Q: The target is serine O-acetyltransferase from Leuconostoc, with this sequence: MISEVSKYILTGFAPNYYWRLRKYMMEHSKYNIFAQISRFLVRRMEYKNGSSIGGTFGSGAEFKTIPNLPHGLVGIFIHPSVKIGKNVTIYQQVTIGENGFGSEAAVIGDNVVIGAGAKIIGSVNIGNDVIIGANAVVTKDISKNQVVGGIPATILYSK

The starting minibinder is: MDKADIEYVGRSLLRTGLERVGFSEEEAQDIVDEYVKHMVNPDISAEELADVFDRLHARVQKKLQ

In silico complex, binder last:
Amino acid sequence: MISEVSKYILTGFAPNYYWRLRKYMMEHSKYNIFAQISRFLVRRMEYKNGSSIGGTFGSGAEFKTIPNLPHGLVGIFIHPSVKIGKNVTIYQQVTIGENGFGSEAAVIGDNVVIGAGAKIIGSVNIGNDVIIGANAVVTKDISKNQVVGGIPATILYSK
Amino acid sequence: MDKADIEYVGRSLLRTGLERVGFSEEEAQDIVDEYVKHMVNPDISAEELADVFDRLHARVQKKLQ
């Protein structure tokens, strides 16, 4: 069996440690020494993977359930204002960011799959059961049950 | 990072913080040992770990009064 420590040594990412510590960090202030240590360890794992899943003391990107990360943290960047629903899958090299005009970033529904290299930029709403194709660039709202792809992303078909 | 880094860095940061708060060497070691014990537990849930951290944090807050 591969321990969390062994996963960390091999990949720079120990998923169970990461999500436990991130939860503690986000639920406590900078004046809590255990939150400080949690943040430090979370950031080390993110640095090792060229990643940031936006979070700090008392705030950050919110997940209703721990997302499925088929390739771990590799290249994933998520803005702190992002809200993500249940049962979401996020592949490597995905960016979910704000658009530089000061508004919040995306709100993503349940059962969404975000393909490798996809970029979701701006204050967009992604409906439930959406599939975003690899390397798609999403800048507009997507209704539930759609499959989208391309640059800019367009609807390929309804599920 | 290797195995020693994740355990050692967390332990070292905690120890330094506890000494700055004013815990004796013995008290600080007790807190560090409890922290490490639960950090390396592969079966601990996030809620259980948070409960441990909250208990240890309460000891720190009490020391600061």
């Amino acid at each position: 069996m591969i321990s969390e420590v062994s996963k960390y040594i091999l990949t720079g990412f120990a998923p169970n440690y990461y999500w436990r510590l991130r939860k503690y960090m986000m639920e406590h202030s900078k004046y809590n020494i255990f939150a400080q240590i949690s943040r430090f360890l979370v950031r080390r794992m993110e640095y090792k993977n060229g990643s940031s899943i936006g979070g700090t003391f008392g705030s950050g990107a919110e997940f209703k359930t721990i997302p499925n990360l088929p390739h771990g943290l590799v290249g994933i960047f998520i803005h702190p204002s992002v809200k993500i629903g249940k049962n979401v899958t996020i592949y490597q090299q995905v960016t979910i960011g704000e658009n530089g005009f000061g508004s919040e970033a995306a709100v993503i529904g349940d059962n969404v799959v975000i393909g490798a290299g996809a970029k979701i930029i701006g204050s967009v709403n992604i409906g439930n059961d959406v599939i975003i194709g690899a390397n798609a660039v999403v800048t507009k709202d997507i209704s539930k049950n759609q499959v989208v792809g391309g640059i800019p992303a367009t609807i390929l078909y309804s599920k | 990072m290797d195995k020693a880094d994740i355990e050692y860095v967390g332990r070292s940061l905690l120890r330094t913080g506890l000494e700055r708060v004013g815990f004796s060497e013995e008290e600080a070691q007790d807190i560090v040992d409890e922290y490490v014990k639960h950090m390396v537990n592969p079966d601990i849930s996030a809620e259980e770990l948070a409960d441990v951290f909250d208990r240890l944090h309460a000891r720190v807050q009490k020391k600061l009064q």

A: Every structure and outcome discussed here is a computed prediction, not a laboratory measurement.

Q: What does I44W do in the binder's loop?

A: It is predicted to be strongly deleterious. Ile44 rests against the target's Arg20 and hydrogen-bonds to it through its own backbone. With tryptophan, no reliable bound arrangement emerges, perhaps because the loop cannot fit so large a ring. The starting design remains the baseline.

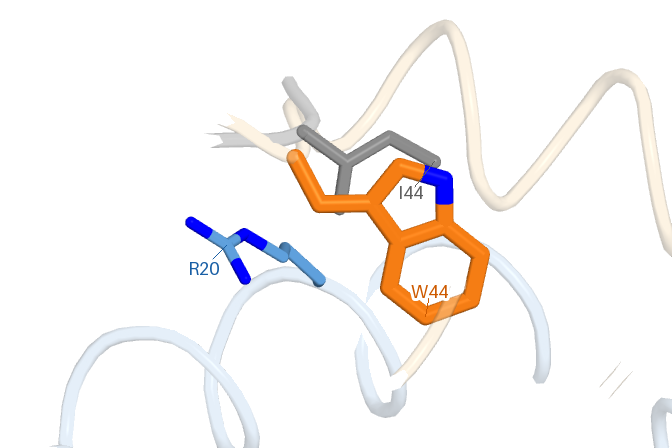
I44W is overlaid on the baseline pose beside target Arg20, with the old side chain gray, the new one orange and target residues blue. In every panel, a dashed line is a polar contact in that particular model; the discussion ignores those that don't recur across predictions.

Q: What about V40I + D54N, in helices 3 and 4?

A: Computed binding goes down sharply. Val40 only grazes target Tyr17, while Asp54 hydrogen-bonds to target Tyr24 and His28. Asparagine removes the charge and turns an acceptor into a donor, which might disturb those bonds. However, the mutant's placement is uncertain, and neither substitution can be blamed alone.

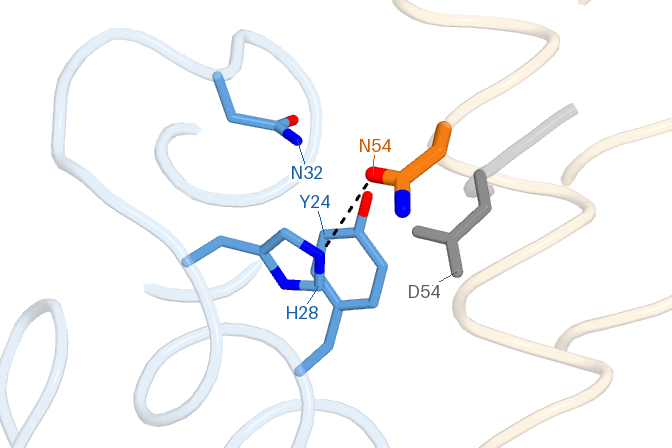
D54N is shown with target Tyr24, His28 and Asn32.

Q: How does E47G, in helix 4, fare?

A: It is predicted to be highly damaging. Glu47 hardly reaches target Lys23, so its contacts do not explain why the mutant lacks a dependable pose. Flexible glycine may destabilize the helix.

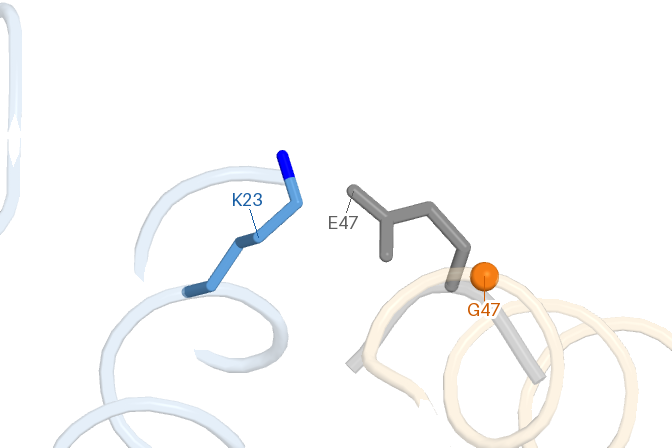
E47G is overlaid on the baseline pose near target Lys23.

Q: And F53Y, in the same helix?

A: Computed binding falls steeply. Phe53 nestles among the target's Leu21, Tyr24 and Phe34. Tyrosine adds just a hydroxyl, yet the mutant cannot be placed with confidence, suggesting that this hydrophobic site has no room or partner for a polar group.

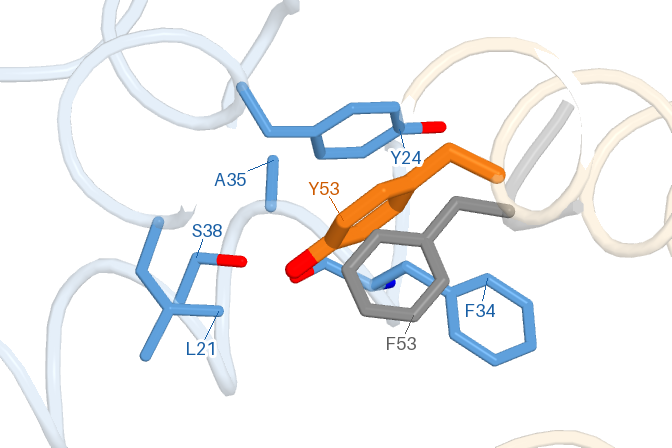
F53Y is overlaid on the baseline pose among target Leu21, Tyr24, Phe34, Ala35 and Ser38.

Q: What happens with K3R + L49Y?

A: The pair is predicted to be severely deleterious. Lys3, in helix 1, contacts target Val5, and Leu49, in helix 4, lies against target Arg20. The mutant has no convincing binding mode. Tyrosine may crowd the interface, but its effect cannot be separated from the arginine's.

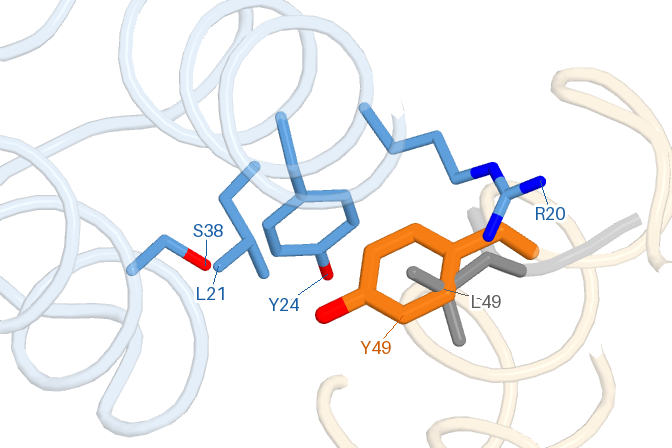
L49Y is overlaid on the baseline pose with target Arg20, Leu21, Tyr24 and Ser38.

Q: What of L56T + H57G, further along helix 4?

A: Computed binding goes down a long way. Both original residues touch target Phe34, and His57 also meets target Asn32. The mutant's contacts are too uncertain to describe. Both replacements are smaller and less suited to a helix, so either or both could be responsible.

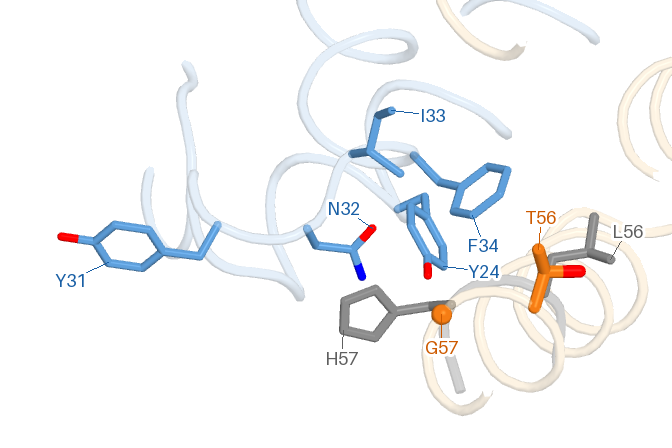
L56T + H57G is overlaid on the baseline pose near target Tyr24, Tyr31, Asn32, Ile33 and Phe34.

Q: And H57Q?

A: It is predicted to be beneficial. Glutamine keeps histidine's contacts with target Asn32 and Phe34 and adds a hydrogen bond to the backbone of target Ile33. Its flexible amide plausibly reaches a partner that the ring cannot. Binder Leu13 also gains contact with target Ile37. This mutant becomes the baseline.

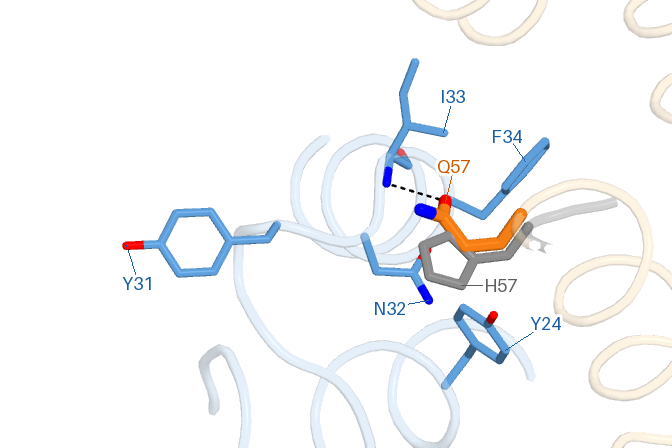
H57Q is shown with target Tyr24, Tyr31, Asn32, Ile33 and Phe34.

Q: What does L14A, in helix 2, do to that baseline?

A: It is predicted to be neutral. Leu14 lies against target Phe34 and Ile37, whereas alanine just brushes Ile37. Binder Met39 loses its contacts with target Tyr17 and Leu21, while the backbone of binder Asn41 gains a hydrogen bond to target Arg20, possibly compensating. The substitution is not kept.

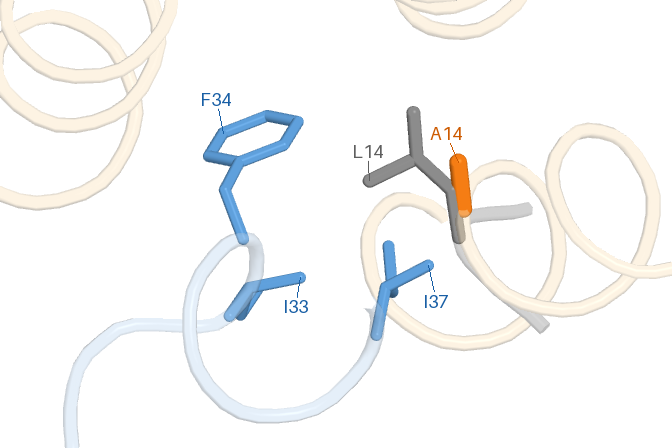
L14A is shown with target Ile33, Phe34 and Ile37.

Q: How about F53E?

A: It is predicted to be very damaging. The ring that sits among target Leu21, Tyr24 and Phe34 is gone, and no trustworthy pose remains. Burying a carboxylate among those side chains is probably costly.

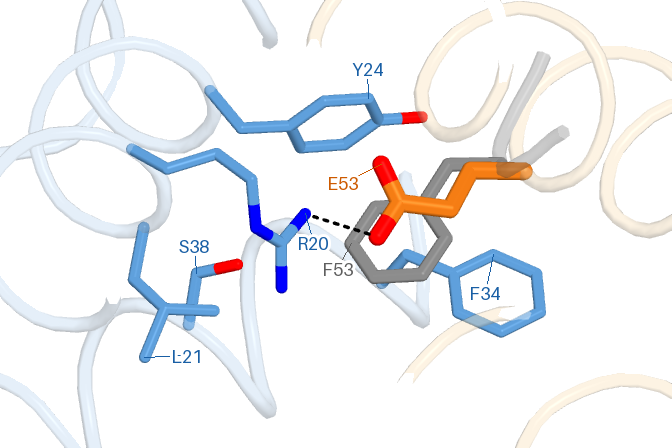
F53E is shown with target Arg20, Leu21, Tyr24, Phe34 and Ser38.

Q: And F53Y, now that the binder carries Gln57?

A: Computed binding again drops sharply. Phenylalanine's fit against target Leu21, Tyr24 and Phe34 gives way to an uncertain placement. The hydroxyl seems unwelcome with either residue at binder position 57.

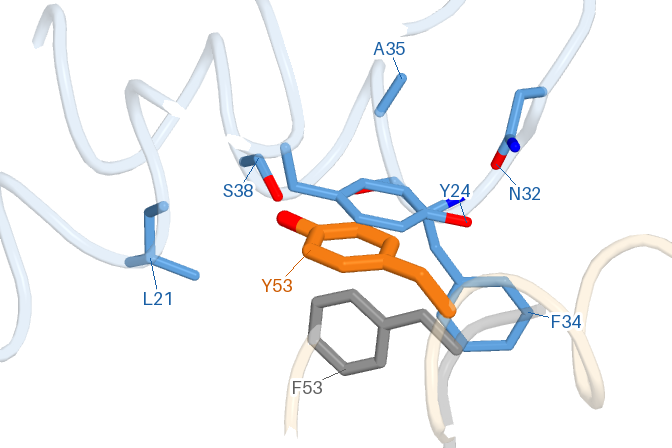
F53Y is overlaid on the baseline pose with target Leu21, Tyr24, Asn32, Phe34, Ala35 and Ser38.

Q: What does A50H do in helix 4?

A: It is predicted to be tolerated, with no clear gain. Ala50 touches target Tyr24. Histidine keeps that contact, reaches target Lys23 and hydrogen-bonds to the backbone of target Arg20. Meanwhile, binder Asp54 loses its bond to target His28, so the changes may cancel. The baseline keeps Ala50.

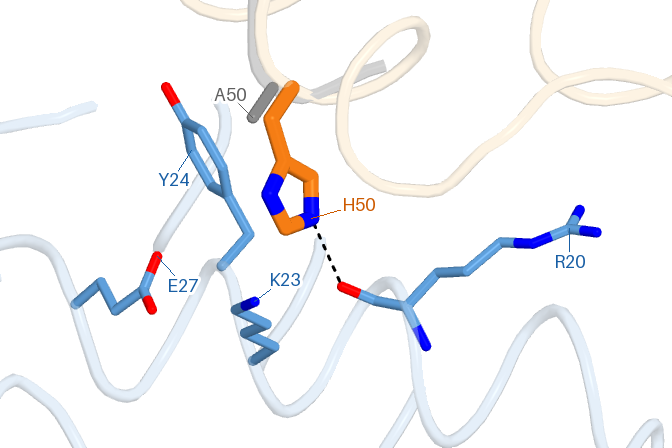
A50H is shown with target Arg20, Lys23, Tyr24 and Glu27.

Q: What about D5E + E25K, in helices 1 and 3?

A: The combination is predicted to be strongly deleterious. Neither Asp5 nor Glu25 consistently touches the target in the baseline, yet the mutant has no reliable pose. The contacts do not explain this result.

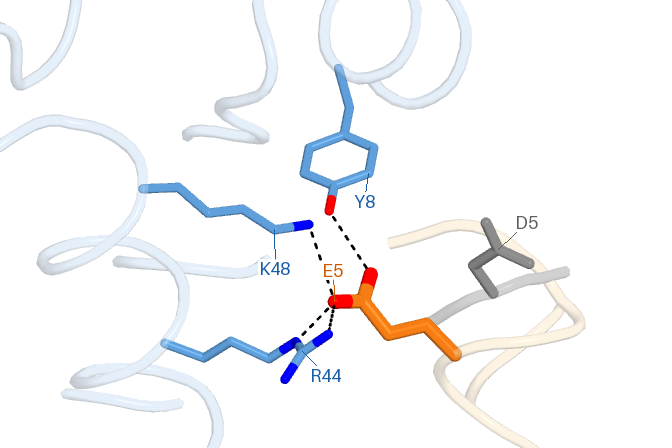
D5E is shown with target Tyr8, Arg44 and Lys48.

Q: And G17A + D51E, in helices 2 and 4?

A: Computed binding goes up. Gly17 scarcely meets target Ile33, whereas alanine's methyl group settles against it. Binder position 51 makes no lasting target contact before or after, and binder Ile6 loses contact with target Tyr17. Better packing could help, and both replacements favor helices more than the originals, so neither earns sole credit. Both join Gln57 in the baseline.

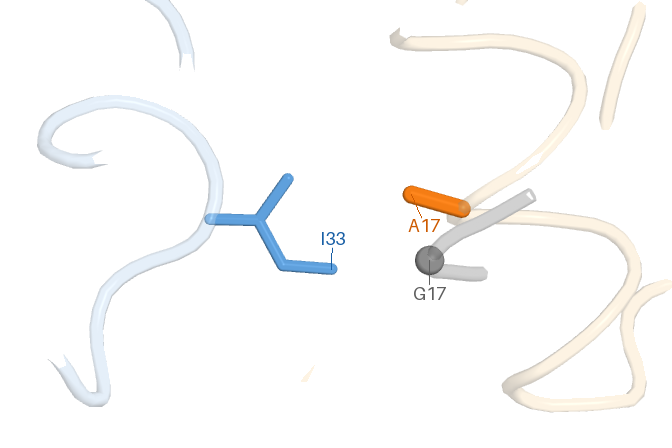
G17A is shown with target Ile33.

Q: How does M39L, in helix 3, compare?

A: It is predicted to be neutral. Leucine preserves methionine's contact with target Leu21, but the hydrogen bond from its backbone to target Tyr17 disappears. Binder Asp5, Ile6 and Val9 gain contacts with target Tyr8, Tyr17 and Leu41, respectively, which may offset the loss. Met39 stays.

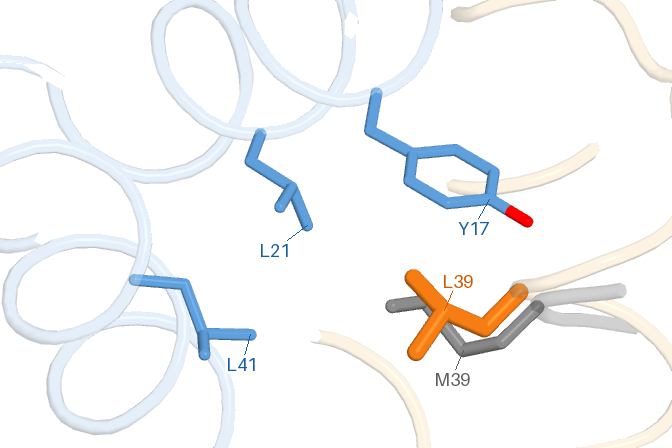
M39L is shown with target Tyr17, Leu21 and Leu41.

Q: What does L14A do with the binder's Ala17 present?

A: Computed binding is essentially unchanged. Alanine again gives up target Phe34 and only skims Ile37, and binder Met39 loses target Tyr17 and Leu21. In possible compensation, binder Ile6, Val9 and Leu18 pick up target Tyr17, Leu41 and Ile33, respectively. The baseline retains Leu14.

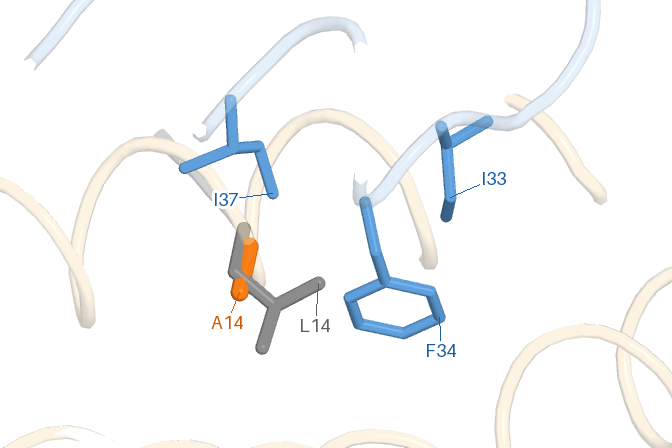
L14A is shown beside target Ile33, Phe34 and Ile37.

Q: And L14V?

A: It is predicted to be deleterious. Like leucine, valine contacts target Phe34 and Ile37. Binder Ile6 and Ile44 gain contacts with target Tyr17 and Arg20, respectively, while binder Met39 loses its hydrogen bond to Tyr17. Alanine is tolerated despite that same loss, so the contacts offer little explanation. Valine's beta-branched shape may suit the helix less well than leucine or alanine. It is not kept.

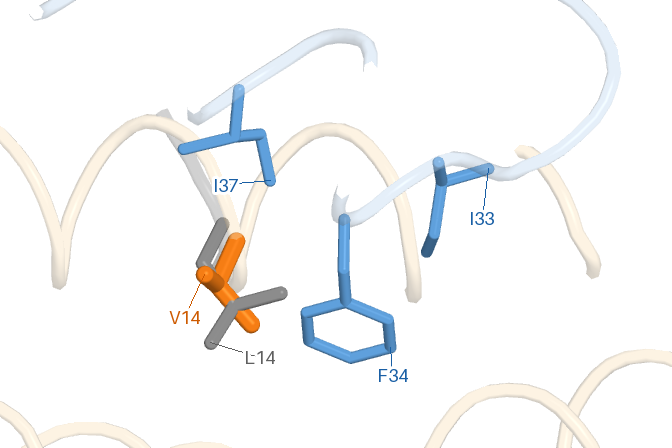
L14V is shown with target Ile33, Phe34 and Ile37.

Q: Which design comes out best overall?

A: The one carrying G17A + D51E + H57Q, which has a confidently modelled interface and far better predicted binding than the start. Its sequence is: MDKADIEYVGRSLLRTALERVGFSEEEAQDIVDEYVKHMVNPDISAEELAEVFDRLQARVQKKLQ

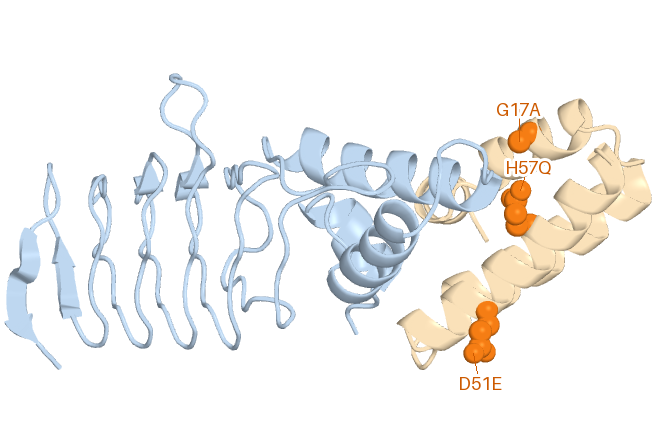
The final complex shows the target in pale blue and the binder in pale orange, with the side chains changed by G17A + D51E + H57Q as orange spheres.

Q: What does this target want from a binder?

A: The predictions favor hydrophobic coverage of the target's Leu21, Tyr24, Ile33, Phe34 and Ile37. Binder Phe53 is central, and neither tyrosine nor glutamate can stand in for it. Around it, binder Tyr35 and Leu56 meet target Phe34, binder Ala17 and Val60 cover target Ile33, and binder Leu13 lies against target Ile37 and Phe40. In helix 1, the binder's Tyr8 contacts the target's Val5, Tyr8 and Tyr17. These supporting roles come from the modelled structure, with no single substitution testing them.

They also favor hydrogen bonds around that patch. Glutamine at binder position 57 reaches the backbone of target Ile33, binder Asp54 engages target Tyr24 and His28, and the binder's loop backbone at Pro42 and Ile44 holds target Arg20. There is some freedom elsewhere in the binder: position 14 accepts leucine or alanine, 39 methionine or leucine, and 50 alanine or histidine.

The predictions argue against added polarity at binder position 53, tryptophan at 44, glycine at 47 and valine at 14. The last two suggest that a side chain needs to suit its own helix as well as the target surface it faces.